Q: Which surface does this 74-residue minibinder cover on its target, a DNA-binding MerR transcriptional regulator from Gemmatimonadota?

Target: MKRPQREFYSIGEVCELFDVKPHVLRYWETQFPALSPPKNRSGNRVYRARDLELIALIRHLVHDERYTLEGARKRIDELRQEGAASQEAARALERSFVRSLRAELEEILTLLE

Starting binder: MTKKELAIELAEITIDFGIKLFKNIMENKEKDGLAGKNVYTEEETKEKAKKYDDLEDFLAYRKEVKKYKKLIKQ

Computed backbone of the complex, before any changes:
């Protein structure tokens, strides 16, 4: 059963999803032109699902594959030229979910010791 | 509830979400193996719908995690 789609996500939700600090996201916004979330009437950033996909891909390239930010930018451009950027972003999201599950299970073990 | 009972419940919801996530992943990989036509348009539609469902499921799961951790810490 499919749930209604959310249109916007808050910076808090994004930071929770990817386990990144807000200042890291803000820095990525300065380094990746395609990552340009709009601001709402109150001046707060709002993220769309496409922004989350890009954030997941950036995180994967930098943290998992050890790219510099410049290298990640070039790699993302390559993926777009190949028509593969959306698929790789979806895979990066899946990795983020799995990593979070593993971390949670490891934390639960600490609680049960 | 004891802290141990809360931790076990948190493990159960984490495992339940993990099973749901893996089922979704396996279903998509099975369908991806059928590619060989104008897949871009159809895959965009499927990937967009799936990504939103998985995102909403994950965020809902994280809200439950926060509730349990708050209860465990009090």
């Amino acid at each position: 059963m499919k749930r209604p789609q959310r249109e916007f996500y808050s910076i808090g939700e994004v930071c929770e999803l990817f386990d990144v600090k807000p200042h890291v996201l803000r820095y990525w916004e300065t380094q990746f032109p395609a990552l340009s979330p709009p601001k709402n009437r109150s001046g707060n950033r709002v993220y769309r699902a496409r922004d989350l996909e890009l954030i997941a891909l950036i995180r994967h390239l930098v943290h998992d594959e050890r790219y510099t930010l410049e290298g990640a930018r070039k790699r993302i451009d390559e993926l777009r030229q190949e028509g593969a950027a959306s698929q790789e972003a979806a895979r990066a999201l899946e990795r983020s979910f799995v990593r979070s599950l593993r971390a949670e299970l490891e934390e639960i073990l600490t609680l049960l010791e | 509830m004891t802290k141990k009972e809360l931790a076990i419940e948190l493990a159960e919801i984490t495992i339940d979400f993990g099973i749901k996530l893996f089922k979704n992943i396996m279903e998509n990989k099975e369908k991806d193996g059928l590619a060989g036509k104008n897949v871009y348009t159809e895959e965009e539609t499927k990937e967009k719908a799936k990504k939103y469902d998985d995102l909403e499921d994950f965020l809902a799961y994280r809200k439950e995690v926060k509730k349990y951790k708050k209860l465990i810490k009090q």

A: It covers a mostly helical surface of leucines and other nonpolar residues, bordered by charges. Binder helix 1 follows the target from E94 to L112, while helix 2 also reaches target Y9, L17 and L52. All structures and binding outcomes here come from computational prediction, not measurement.

Q: Call the best design so far the template, and compare each mutant with it. What does the binder swap K51R do?

A: The modelled interaction is about unchanged, so the template stays. On helix 2, lysine forms a salt bridge with target E53 and rests against A90 and L93, whereas arginine only grazes A90. The contacts don't explain why that loss is tolerated.

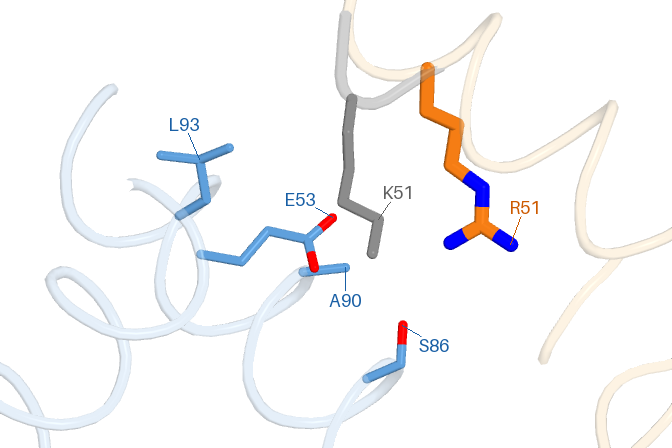
K51R is shown with the old side chain gray, the new one orange, and target E53, S86, A90 and L93 blue. Here and below, any dashes link polar atoms that lie close in one sampled model; the description keeps to bonds found in a majority of the models.

Q: What about L10V with D54K?

A: The predicted effect is negative. On helix 1, valine keeps target I108 and adds E104; on helix 2, lysine keeps target F97 and pairs with E94. However, the binder shifts and loses contacts with target Q5 and E16. Neither swap can be blamed alone.

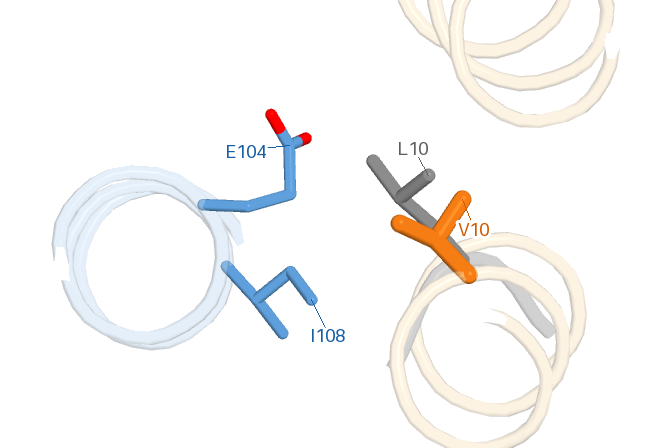
L10V appears beside target E104 and I108.

Q: And K29R with Y52E?

A: The modelled interaction gets stronger, and this mutant becomes the template. Binder K29, on helix 1, has no steady partner, but arginine forms a salt bridge with target E94 and lies against R91 despite their like charges. At binder position 52, tyrosine's packing against target Q5 and A49 gives way to glancing contacts. The new bridge plausibly helps, though the swaps come together.

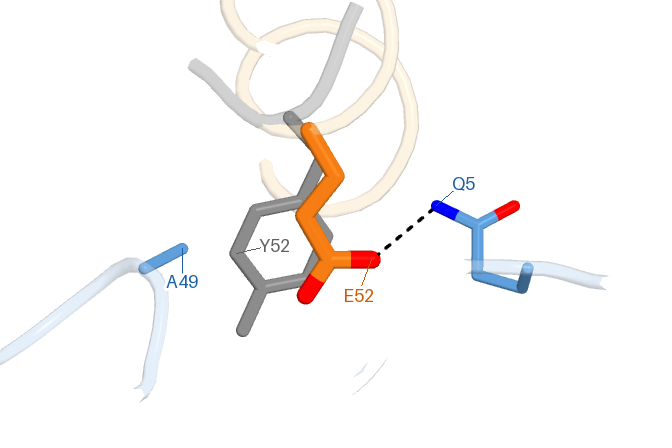
Y52E appears with target Q5 and A49.

Q: How does I25Y fare?

A: It weakens the modelled interaction. Isoleucine on helix 1 sits against target E94, which tyrosine hardly reaches, and binder R29 loses its contact with target R91. The bulky ring may disturb that neighbouring arrangement.

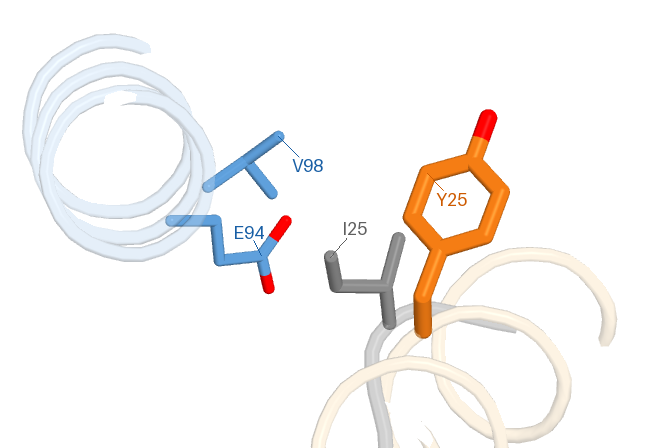
I25Y is drawn with target E94 and V98.

Q: What happens with E52H?

A: The predicted effect is strongly negative. Glutamate only skims target Q5, Y9 and A49, yet with histidine the binder cannot be placed reliably. Such light contacts don't explain so large a drop.

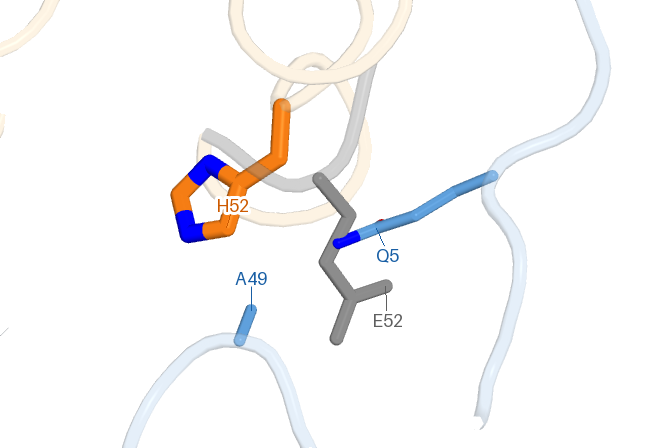
E52H is shown near target Q5 and A49.

Q: And L21R together with D32H?

A: The modelled interaction gets far weaker, with no dependable placement of the binder. In the template's helix 1, L21 nestles against target F97, V98 and L101, while binder D32 hydrogen-bonds to target Q87 and pairs with R91. Putting a charge into a greasy patch could hurt, as could removing the salt bridge.

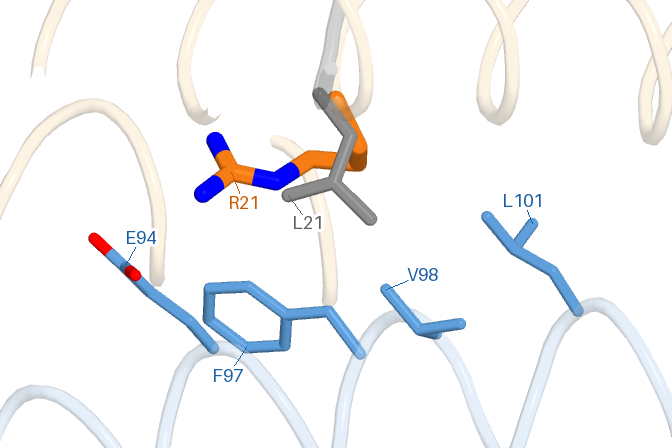
L21R appears among target E94, F97, V98 and L101.

Q: What comes of L10Y with E56I?

A: Their predicted effect is negative. Tyrosine keeps target I108, adds L111 and hydrogen-bonds to E104. Isoleucine still touches target R6 but lacks glutamate's salt bridge to it and hydrogen bond to Y9. Binder K4, F17 and D32 also lose packing, so losses along helix 1 may outweigh the gains.

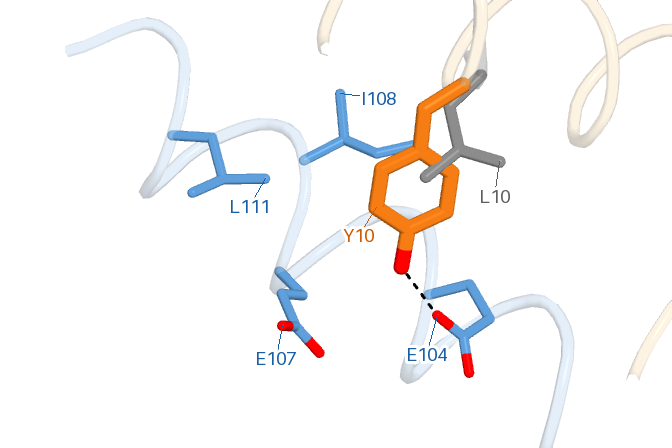
L10Y is drawn with target E104, E107, I108 and L111.

Q: What does L55I do?

A: It strengthens the modelled interaction and joins the template. Both side chains reach from helix 2 to target Y9, A49 and L52, but isoleucine touches L93 in place of F97. Branching nearer the backbone probably suits this nonpolar pocket better.

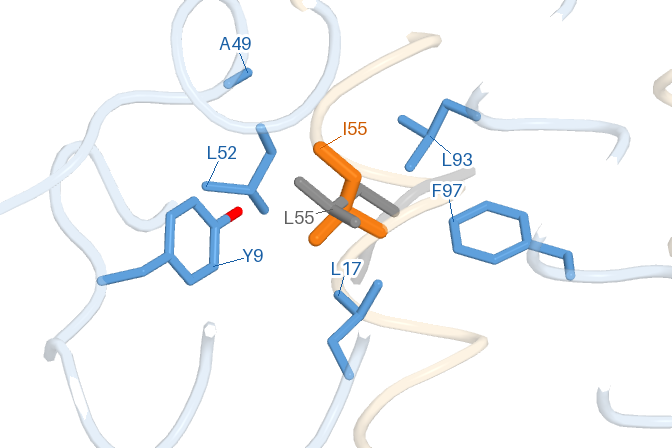
L55I is shown among target Y9, L17, A49, L52, L93 and F97.

Q: How about D53N with E56H?

A: The predicted effect is roughly neutral, leaving the template as it is. Binder position 53, on helix 2, only brushes the target either way. Histidine gives up glutamate's bonds to target R6 and Y9 and just grazes P4, suggesting those bonds are dispensable.

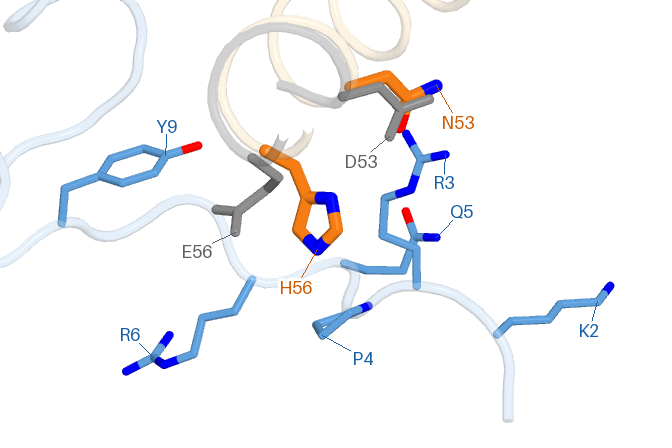
E56H and D53N appear with target R3, P4, Q5, R6 and Y9.

Q: And D54R with E56W?

A: Here the modelled interaction gets weaker. Arginine, like aspartate, makes little contact with target F97. Tryptophan trades glutamate's polar bonds for packing against target R3 and R6. Binder N28, R29 and D32 each lose a contact, which may explain the decline.

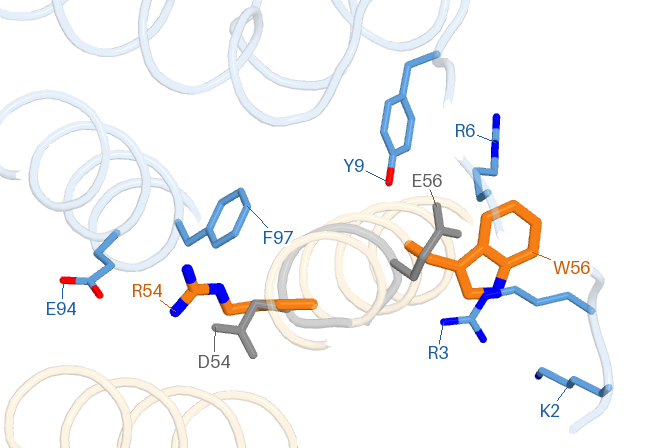
E56W and D54R are drawn with target R3, R6, Y9, E94 and F97.

Q: What about R29H with I55L?

A: The pair has a large negative predicted effect. Histidine hydrogen-bonds to target R91 but loses arginine's salt bridge to E94, while leucine lets go of target A49 and L93. Binder N28 also loses its hydrogen bond to target E94. Undoing the favorable isoleucine swap probably compounds the damage on helix 1.

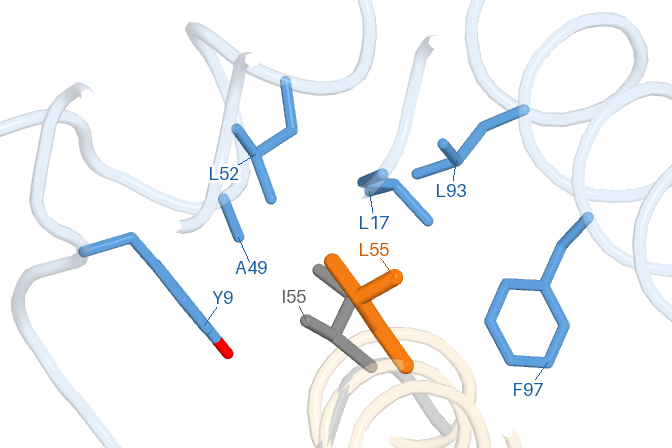
I55L appears among target Y9, L17, A49, L52, L93 and F97.

Q: How do K51N and E56D fare together?

A: There is little change in the modelled interaction, and neither is kept. Asparagine replaces the salt bridge to target E53 with hydrogen bonds to E53 and the backbone of A90, and touches L93. Aspartate loses the bridge to target R6 but keeps the hydrogen bond to Y9. Gains and losses may balance.

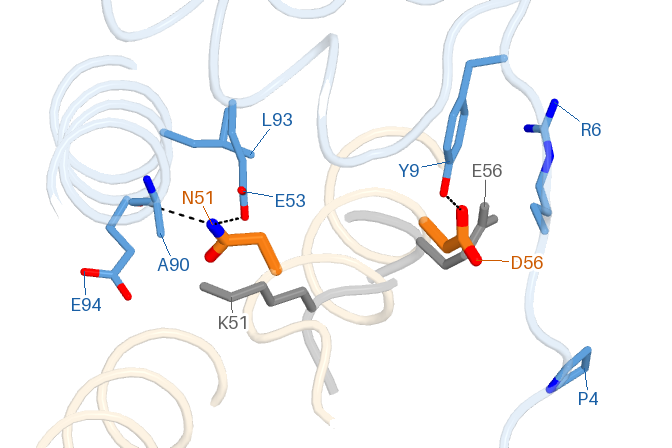
E56D and K51N are shown with target R6, Y9, E53, A90 and L93.

Q: And F58Y?

A: Its predicted effect is negative. Either ring on helix 2 lies against target L17, F97 and S100, and tyrosine adds a hydrogen bond to S100. That bond may not repay the cost of stripping water from the hydroxyl.

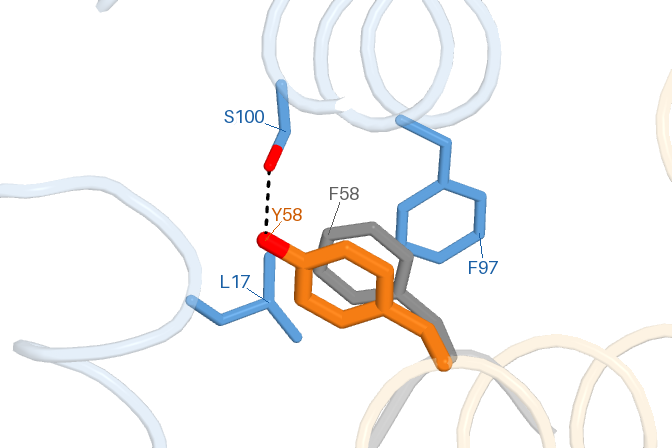
F58Y is drawn beside target L17, F97 and S100.

Q: What does R29D do?

A: The modelled interaction weakens. Arginine's salt bridge to target E94 and packing against R91 disappear, and aspartate puts a negative charge near E94. Attraction likely turns into repulsion.

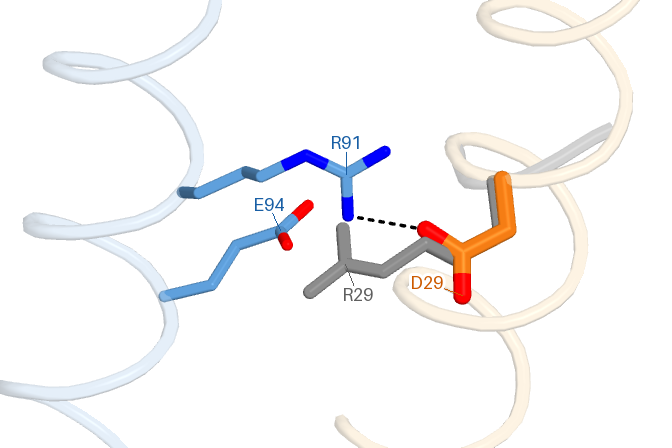
R29D appears with target R91 and E94.

Q: What about R29K with K51N?

A: This mutant's predicted effect is negative. Lysine keeps the positive charge but finds no steady partner, and asparagine holds target E53 by a hydrogen bond instead of a salt bridge. Since K51N is tolerated alongside E56D, losing arginine's reach and broad charged tip is the likelier cause.

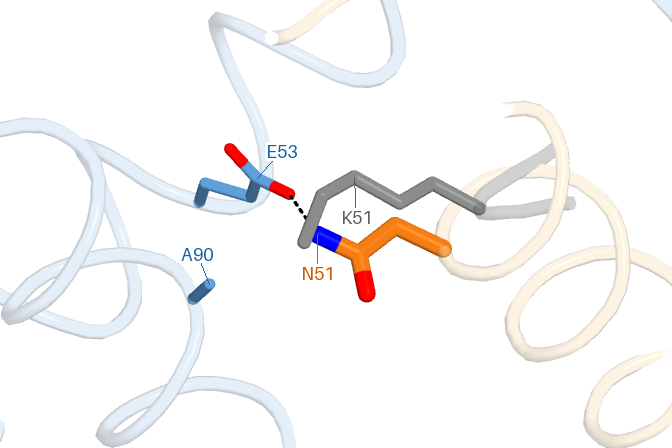
K51N is shown beside target E53 and A90.

Q: And T14V with D54I?

A: The predicted effect is positive, and both enter the template. On helix 1, threonine touches target L105, while valine also reaches L101 and E104. Isoleucine settles against target F97, which aspartate only skims. A few contacts vanish elsewhere, but better nonpolar matching probably outweighs them. The credit cannot be divided between the swaps.

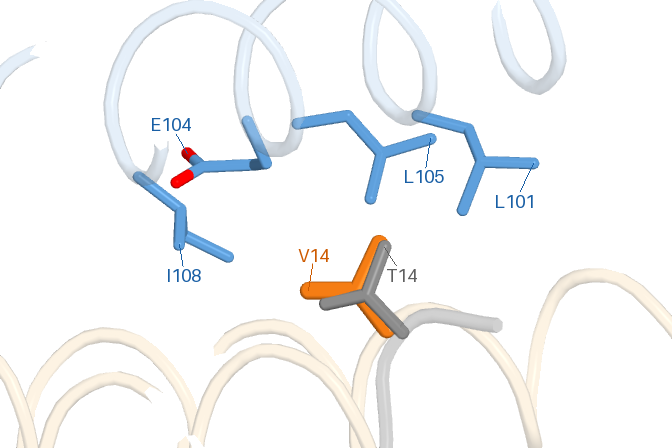
T14V appears with target L101, E104, L105 and I108.

Q: Which design is best overall?

A: The one carrying T14V, K29R, Y52E, D54I and L55I. Its modelled interaction is far stronger than the starting binder's, and its interface is confidently predicted.

Final binder: MTKKELAIELAEIVIDFGIKLFKNIMENREKDGLAGKNVYTEEETKEKAKKEDIIEDFLAYRKEVKKYKKLIKQ

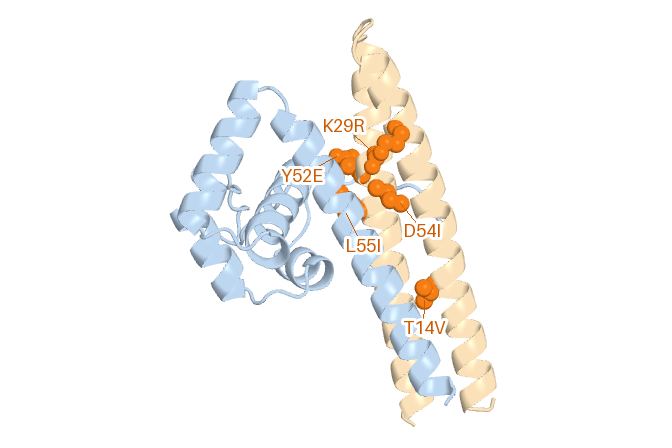
The final complex shows the target pale blue, the binder pale orange and the changed side chains as orange spheres.

Q: What does this target want from a binder?

A: The predictions favor a nonpolar core: binder V14 against target L101 and L105, binder L21, I54 and F58 around target F97, and binder I55 between target Y9, A49, L52 and L93. At the edges, they favor binder R29 facing target E94, and glutamate over histidine at binder position 52. Binder R62, K66 and K69 pair with target glutamates, though no swap tests them, and binder positions 51, 53 and 56 tolerate some polar alternatives.

They disfavor tyrosine at binder positions 25 and 58, aspartate at 29, and the combination of L21R and D32H. Mutants with a positive charge at 54 or a large nonpolar residue at 56 also fare worse, although each carries a second swap.